# Substitutions in a minibinder against a SET domain protein

A phenylalanine on a short target helix was the landmark of this site, with acidic residues beside it and tyrosine-bearing loops nearby. The target was a SET domain-containing protein from Hyphomicrobiales, and the binder was a helical miniprotein of 76 residues.

Target sequence: MVDKVFDRSSVVYVRNVPRKGRGVFANIPFKIGDVIERAPTWGFDEVQANLIDRTALFEYYFVRHDRNLKLDCMTGYIVFGFISIVNHSPDPNAEIRWADEDSGAWASIIAIKDIKVDEEITHRYTNISAYPDAIKFVK

Starting binder: MSPEEVIQKMKNRVEIALERGLAKTREQMKQKVENAAEGFFSRDERRRALEELERRGDDSEMAKFLKEVLRELLAQ

All structures and effects of substitutions were computed, and none was measured. Each mutant was made from the best design so far and compared with it. Substitutions always refer to the binder.

At the start, the binder's first helix and the following loop lay against target F58 and its neighbours. The second helix met target D53 and R54, and the fourth reached target F137.

## E19D

E19D gave essentially no change in predicted binding. In the first helix, glutamate had rested against target H88, whereas the shorter aspartate only grazed target Y125 and T126. The H88 contact therefore seemed dispensable, and the starting design was retained.

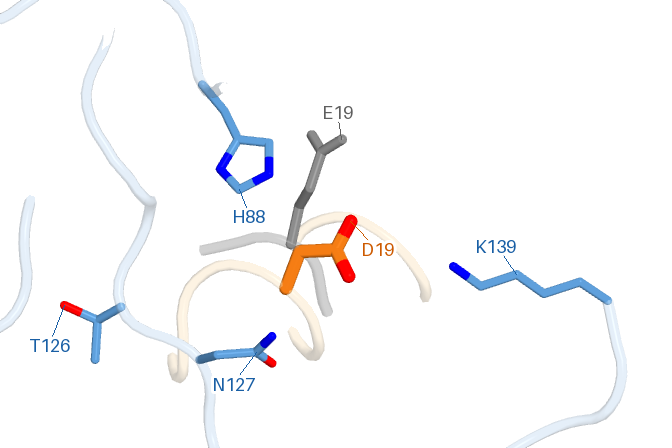
E19D near target H88, T126, N127 and K139, with the old side chain gray, the new one orange and the target blue. In every panel, a dashed line is a polar contact in that particular model; some don't hold up in repeat predictions, and the text doesn't count them.

## L18V/A36Q

L18V/A36Q was predicted to enhance affinity and was carried forward. Leucine in the first helix had scarcely reached target V138, but the compact valine settled against target I128, A134 and V138. Position 36, in the second helix, only brushed target D53 before and after, while binder R26 gained contact with target F137. A better hydrophobic fit at 18 was a plausible cause, although neither substitution was tested alone.

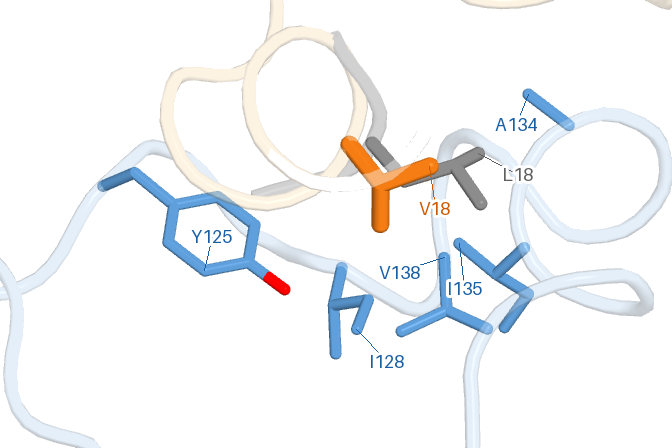
L18V among target Y125, I128, A134, I135 and V138.

## R20A/F40Y

After R20A/F40Y, the target was expected to be bound far worse. Binder R20 had hydrogen-bonded to the backbone of target E59, and F40, in the second helix, had lain against target R54 and T55. Alanine removed a hydrogen-bond donor and tyrosine added a hydroxyl. No reliable pose emerged, and either substitution could have been responsible.

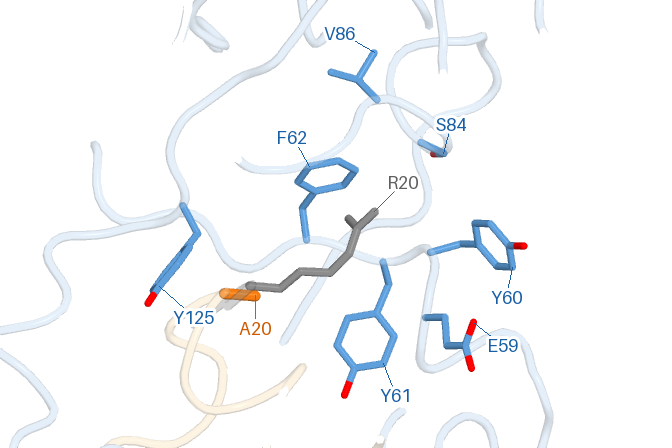
R20A laid onto the earlier design's pose, near target E59, Y61, F62 and Y125.

## Q31G

With Q31G, modelled binding dropped sharply, and the binder could not be placed with confidence. The glutamine had made only glancing contact with target N50, so contacts did not explain the loss. Flexible glycine may have destabilized the second helix.

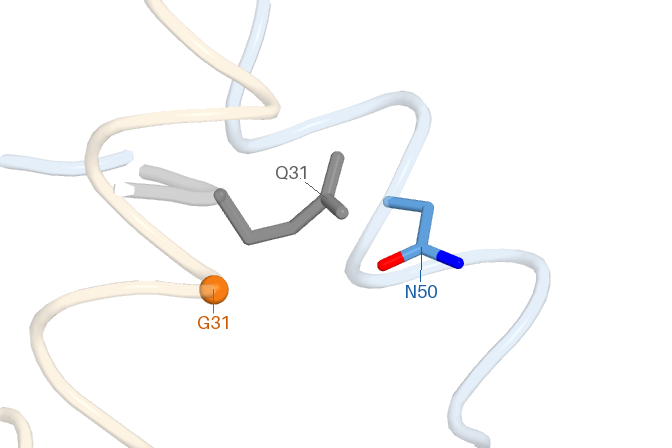
Q31G beside target N50.

## R13E

R13E made a far worse predicted binder, with no dependable pose. The arginine, in the first helix, had hydrogen-bonded to the backbone of target D53 and leaned on target F58. Glutamate could not donate that bond, and its negative charge was probably unwelcome beside D53.

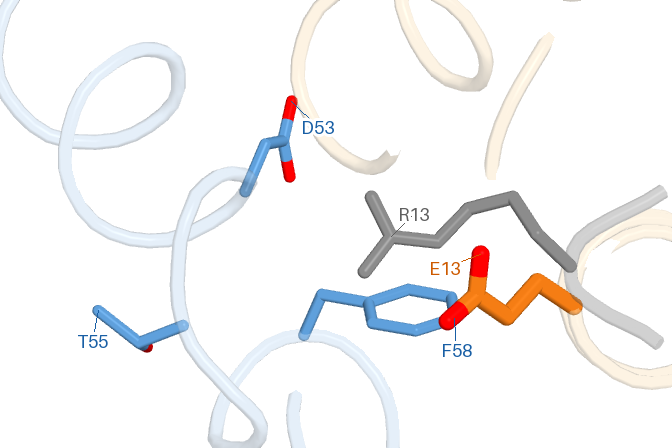
R13E with target D53, T55 and F58.

## A17P

A17P was predicted to reduce affinity greatly, and its position on the target became uncertain. Alanine had only skimmed target F58. Proline lacks the backbone NH needed within a helix, so it probably distorted the first helix, which supplied much of the interface.

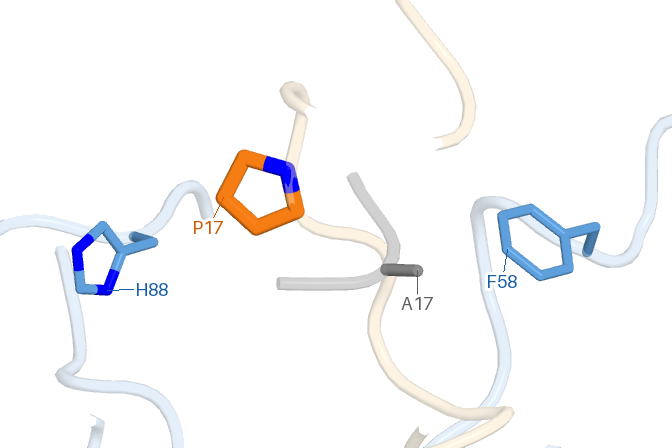
A17P laid onto the earlier design's pose, near target F58 and H88.

## V18L/R20K

Following V18L/R20K, the target was expected to be bound less well. The mutant replaced both the valine nestled against target I128, A134 and V138 and the arginine bonded to target E59. Both substitutions were chemically conservative, yet no trustworthy pose remained to show which mattered.

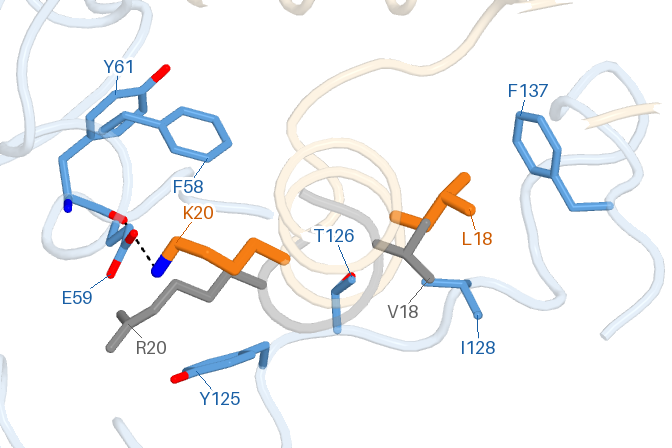
V18L/R20K with target F58, E59, Y61, Y125, I128 and F137.

## E19M/F40M

With E19M/F40M, modelled binding rose, and the mutant became the best design so far. Position 19 exchanged target H88 for Y125, whose ring suited a flexible, nonpolar side chain. M40 kept the contacts with target R54 and T55. Binder R13 and R26 gained hydrogen bonds to the backbone of target T55 and K139, respectively, while V18 moved from target I128 and V138 to F137. The gain could not be assigned to either methionine.

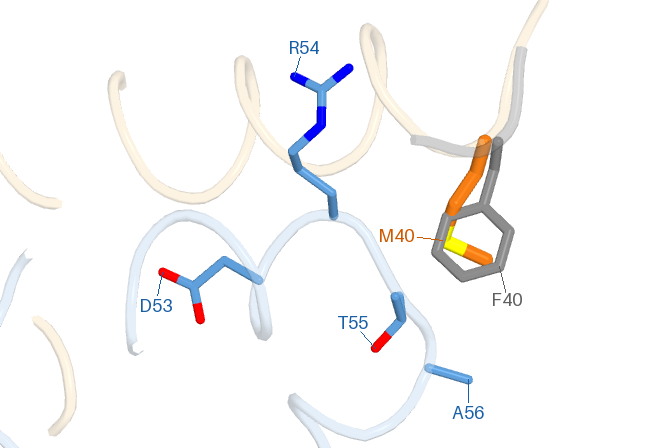
F40M beside target D53, R54, T55 and A56.

## R20K

R20K alone made a better predicted binder and was kept. Arginine had bonded to the backbone of target E59 and touched target H88. Lysine bonded to the backbone of target F58, E59 and Y61 and lay against Y125. Its ammonium group apparently suited this cluster of carbonyls. The earlier loss with V18L/R20K may thus have reflected the leucine or the different background.

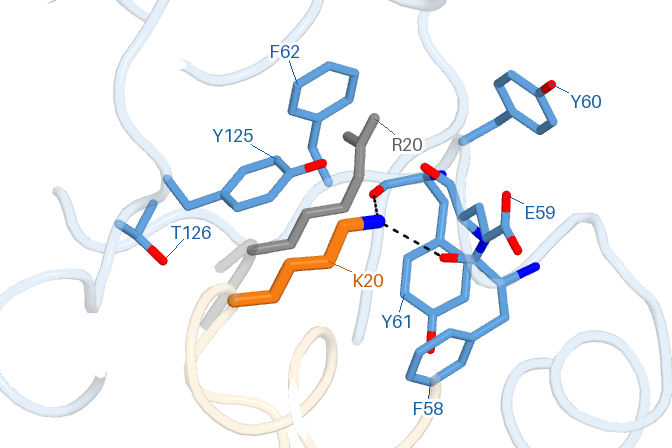
R20K with target F58, E59, Y60, Y61 and Y125.

## V18L/M40Q

V18L/M40Q was predicted to reduce affinity and was set aside. Leucine kept target A134 and F137 but lost A130 and a backbone hydrogen bond to N127. Glutamine traded packing on target T55 and A56 for hydrogen bonds to the backbone of R54 and T55. Binder K20 also lost its bond to target F58. The new polar contacts evidently did not make up for the losses.

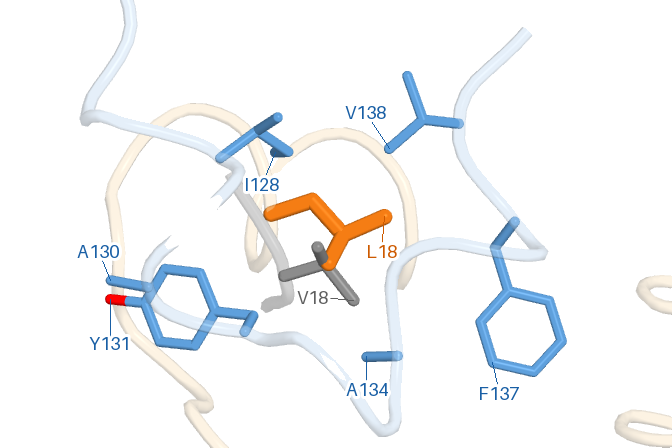
V18L among target I128, A130, Y131, A134, F137 and V138.

## E15I/I16R/Q36W/E38D

After E15I/I16R/Q36W/E38D, the target was expected to be bound far more weakly, and no convincing pose was found. Binder E15 and Q36 had been marginal to the interface, but I16 had packed against target F58 and E59, and E38 had formed a salt bridge with target R54. Putting a charge at 16 or shortening the acid at 38 could have hurt, though the individual effects stayed unresolved.

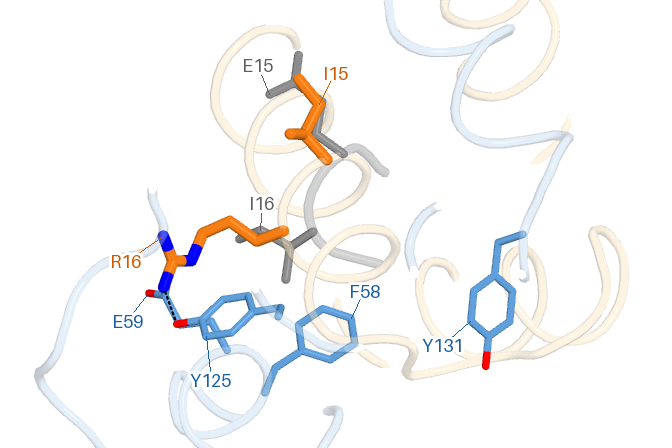
E15I and I16R near target F58, E59, Y125 and Y131.

## K11E/K20R/L22K/F65L

With K11E/K20R/L22K/F65L, modelled binding rose, and the design was adopted with a shifted pose. In the loop, K22 preserved leucine's packing on target F58, Y61 and V63 and added hydrogen bonds to the backbone of F58 and Y61. Binder K20 had bonded to those same residues, so K22 may have taken over that role while R20 held target E59.

In the fourth helix, position 65 moved from target V138 to F137, and binder V18 regained target I128 and V138. Position 11 made no lasting contact either way. No substitution could be credited individually.

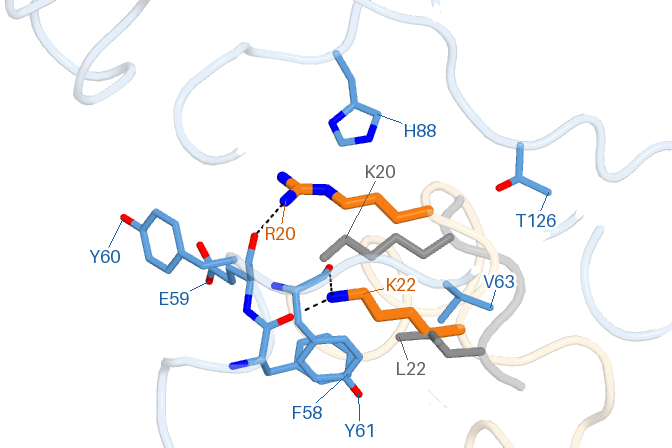
K20R and L22K with target F58, E59, Y61, V63 and H88.

## V18L/K22L

V18L/K22L made a far worse predicted binder. L22 still packed on the target but could not supply lysine's hydrogen bonds, and L18 touched target A134 and F137 instead of I128, A134 and V138. Binder R26 and M29 also lost target D133. Every mutant restoring L18 had fared worse, suggesting a preference for valine, although each carried another substitution.

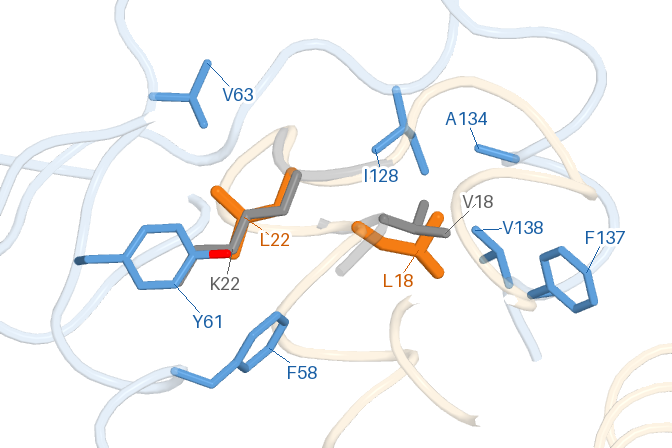
V18L and K22L with target F58, Y61, V63, I128, A134, F137 and V138.

## M19K

M19K was predicted to preserve affinity, and methionine stayed. Both residues packed against target Y125 and V138 and formed a main-chain hydrogen bond with T126. Lysine's long aliphatic stem probably stood in for methionine, and the hydrogen bond required no particular side chain.

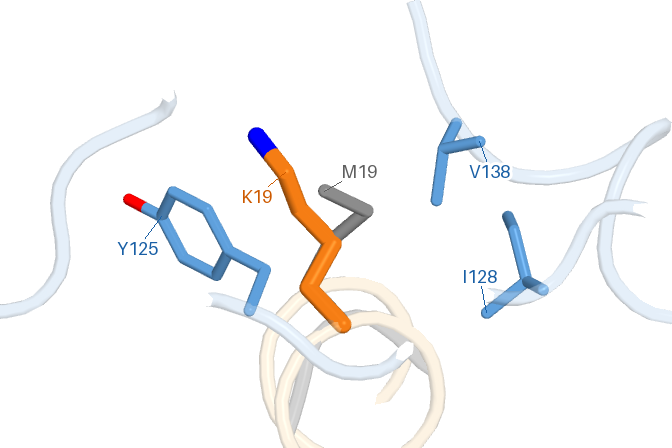
M19K beside target Y125, I128 and V138.

## N35Y/L65F

Following N35Y/L65F, the target was expected to be bound worse. In the second helix, tyrosine covered target N50, D53 and R54 but lost asparagine's hydrogen bond to N50. Position 65 moved from target F137 back to V138, and binder V14 and V18 lost hydrophobic contacts. Either larger ring might have displaced the binder.

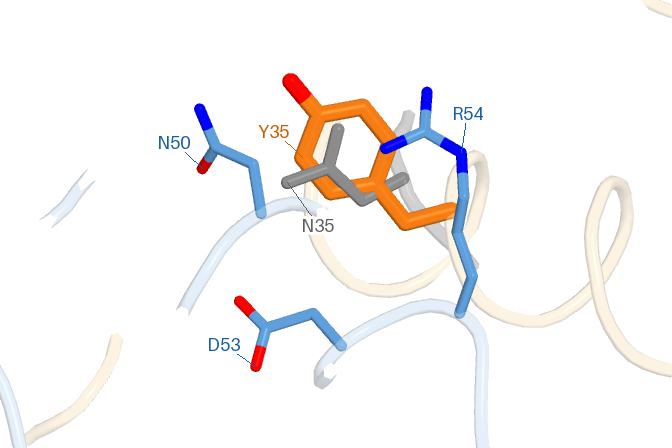
N35Y beside target N50, D53 and R54.

## E61N

With E61N, modelled binding held about steady, so glutamate remained. This fourth-helix position lost contact with target K136 but kept F137. Having an acid near that lysine apparently contributed little.

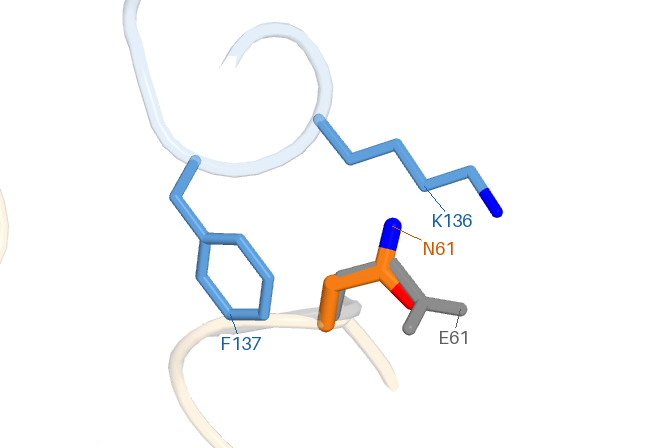
E61N beside target K136 and F137.

## R20I/G21P

R20I/G21P made a far worse predicted binder, without a credible pose. Isoleucine could not reproduce arginine's hydrogen bond to target E59. Binder G21, in the loop, had bonded through its backbone to target T126, and rigid proline may have disrupted that turn. The two effects could not be separated.

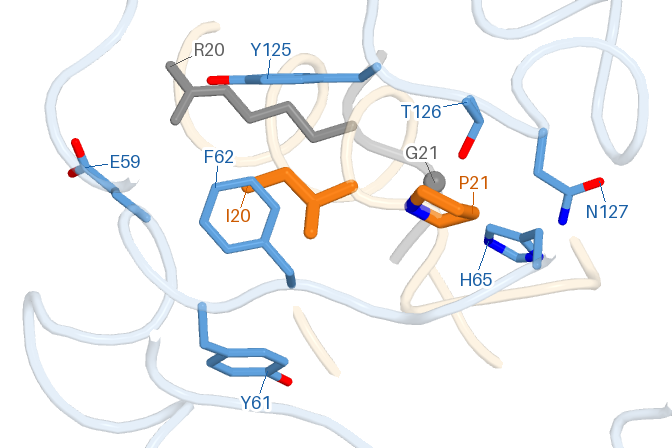
R20I/G21P near target E59, Y61, Y125, T126 and N127.

## The final design and what the target favored

The best design overall came from the K11E/K20R/L22K/F65L mutant. It differed from the start by K11E/L18V/E19M/L22K/A36Q/F40M/F65L and was predicted to bind far better, with a confidently modelled interface.

Final binder: MSPEEVIQKMENRVEIAVMRGKAKTREQMKQKVENQAEGMFSRDERRRALEELERRGDDSEMAKLLKEVLRELLAQ

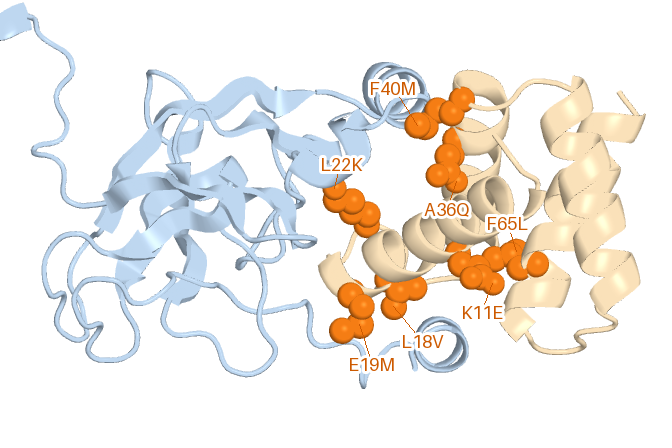
The final complex, with the target pale blue, the binder pale orange and side chains that differ from the start as orange spheres.

The predictions favored long, positively charged donors at binder positions 13, 20 and 22, reaching the target backbone between D53 and Y61. Binder I16 packed on target F58, while K32 and E38 formed salt bridges with target D53 and R54. N35 bonded to target N50, and M40 lay against target R54 and T55.

On the hydrophobic side, the favored designs placed a compact valine at 18 against target I128, A134 and V138, with binder V14, M29, M62 and L65 around target F137. Positions 19 and 61 tolerated changes in charge.

The predictions argued most directly against an acid at 13, proline at 17 and glycine at 31. With less certainty, because the substitutions came in combination, they also discouraged leucine at 18, nonpolar residues at 20 or 22, and proline at 21.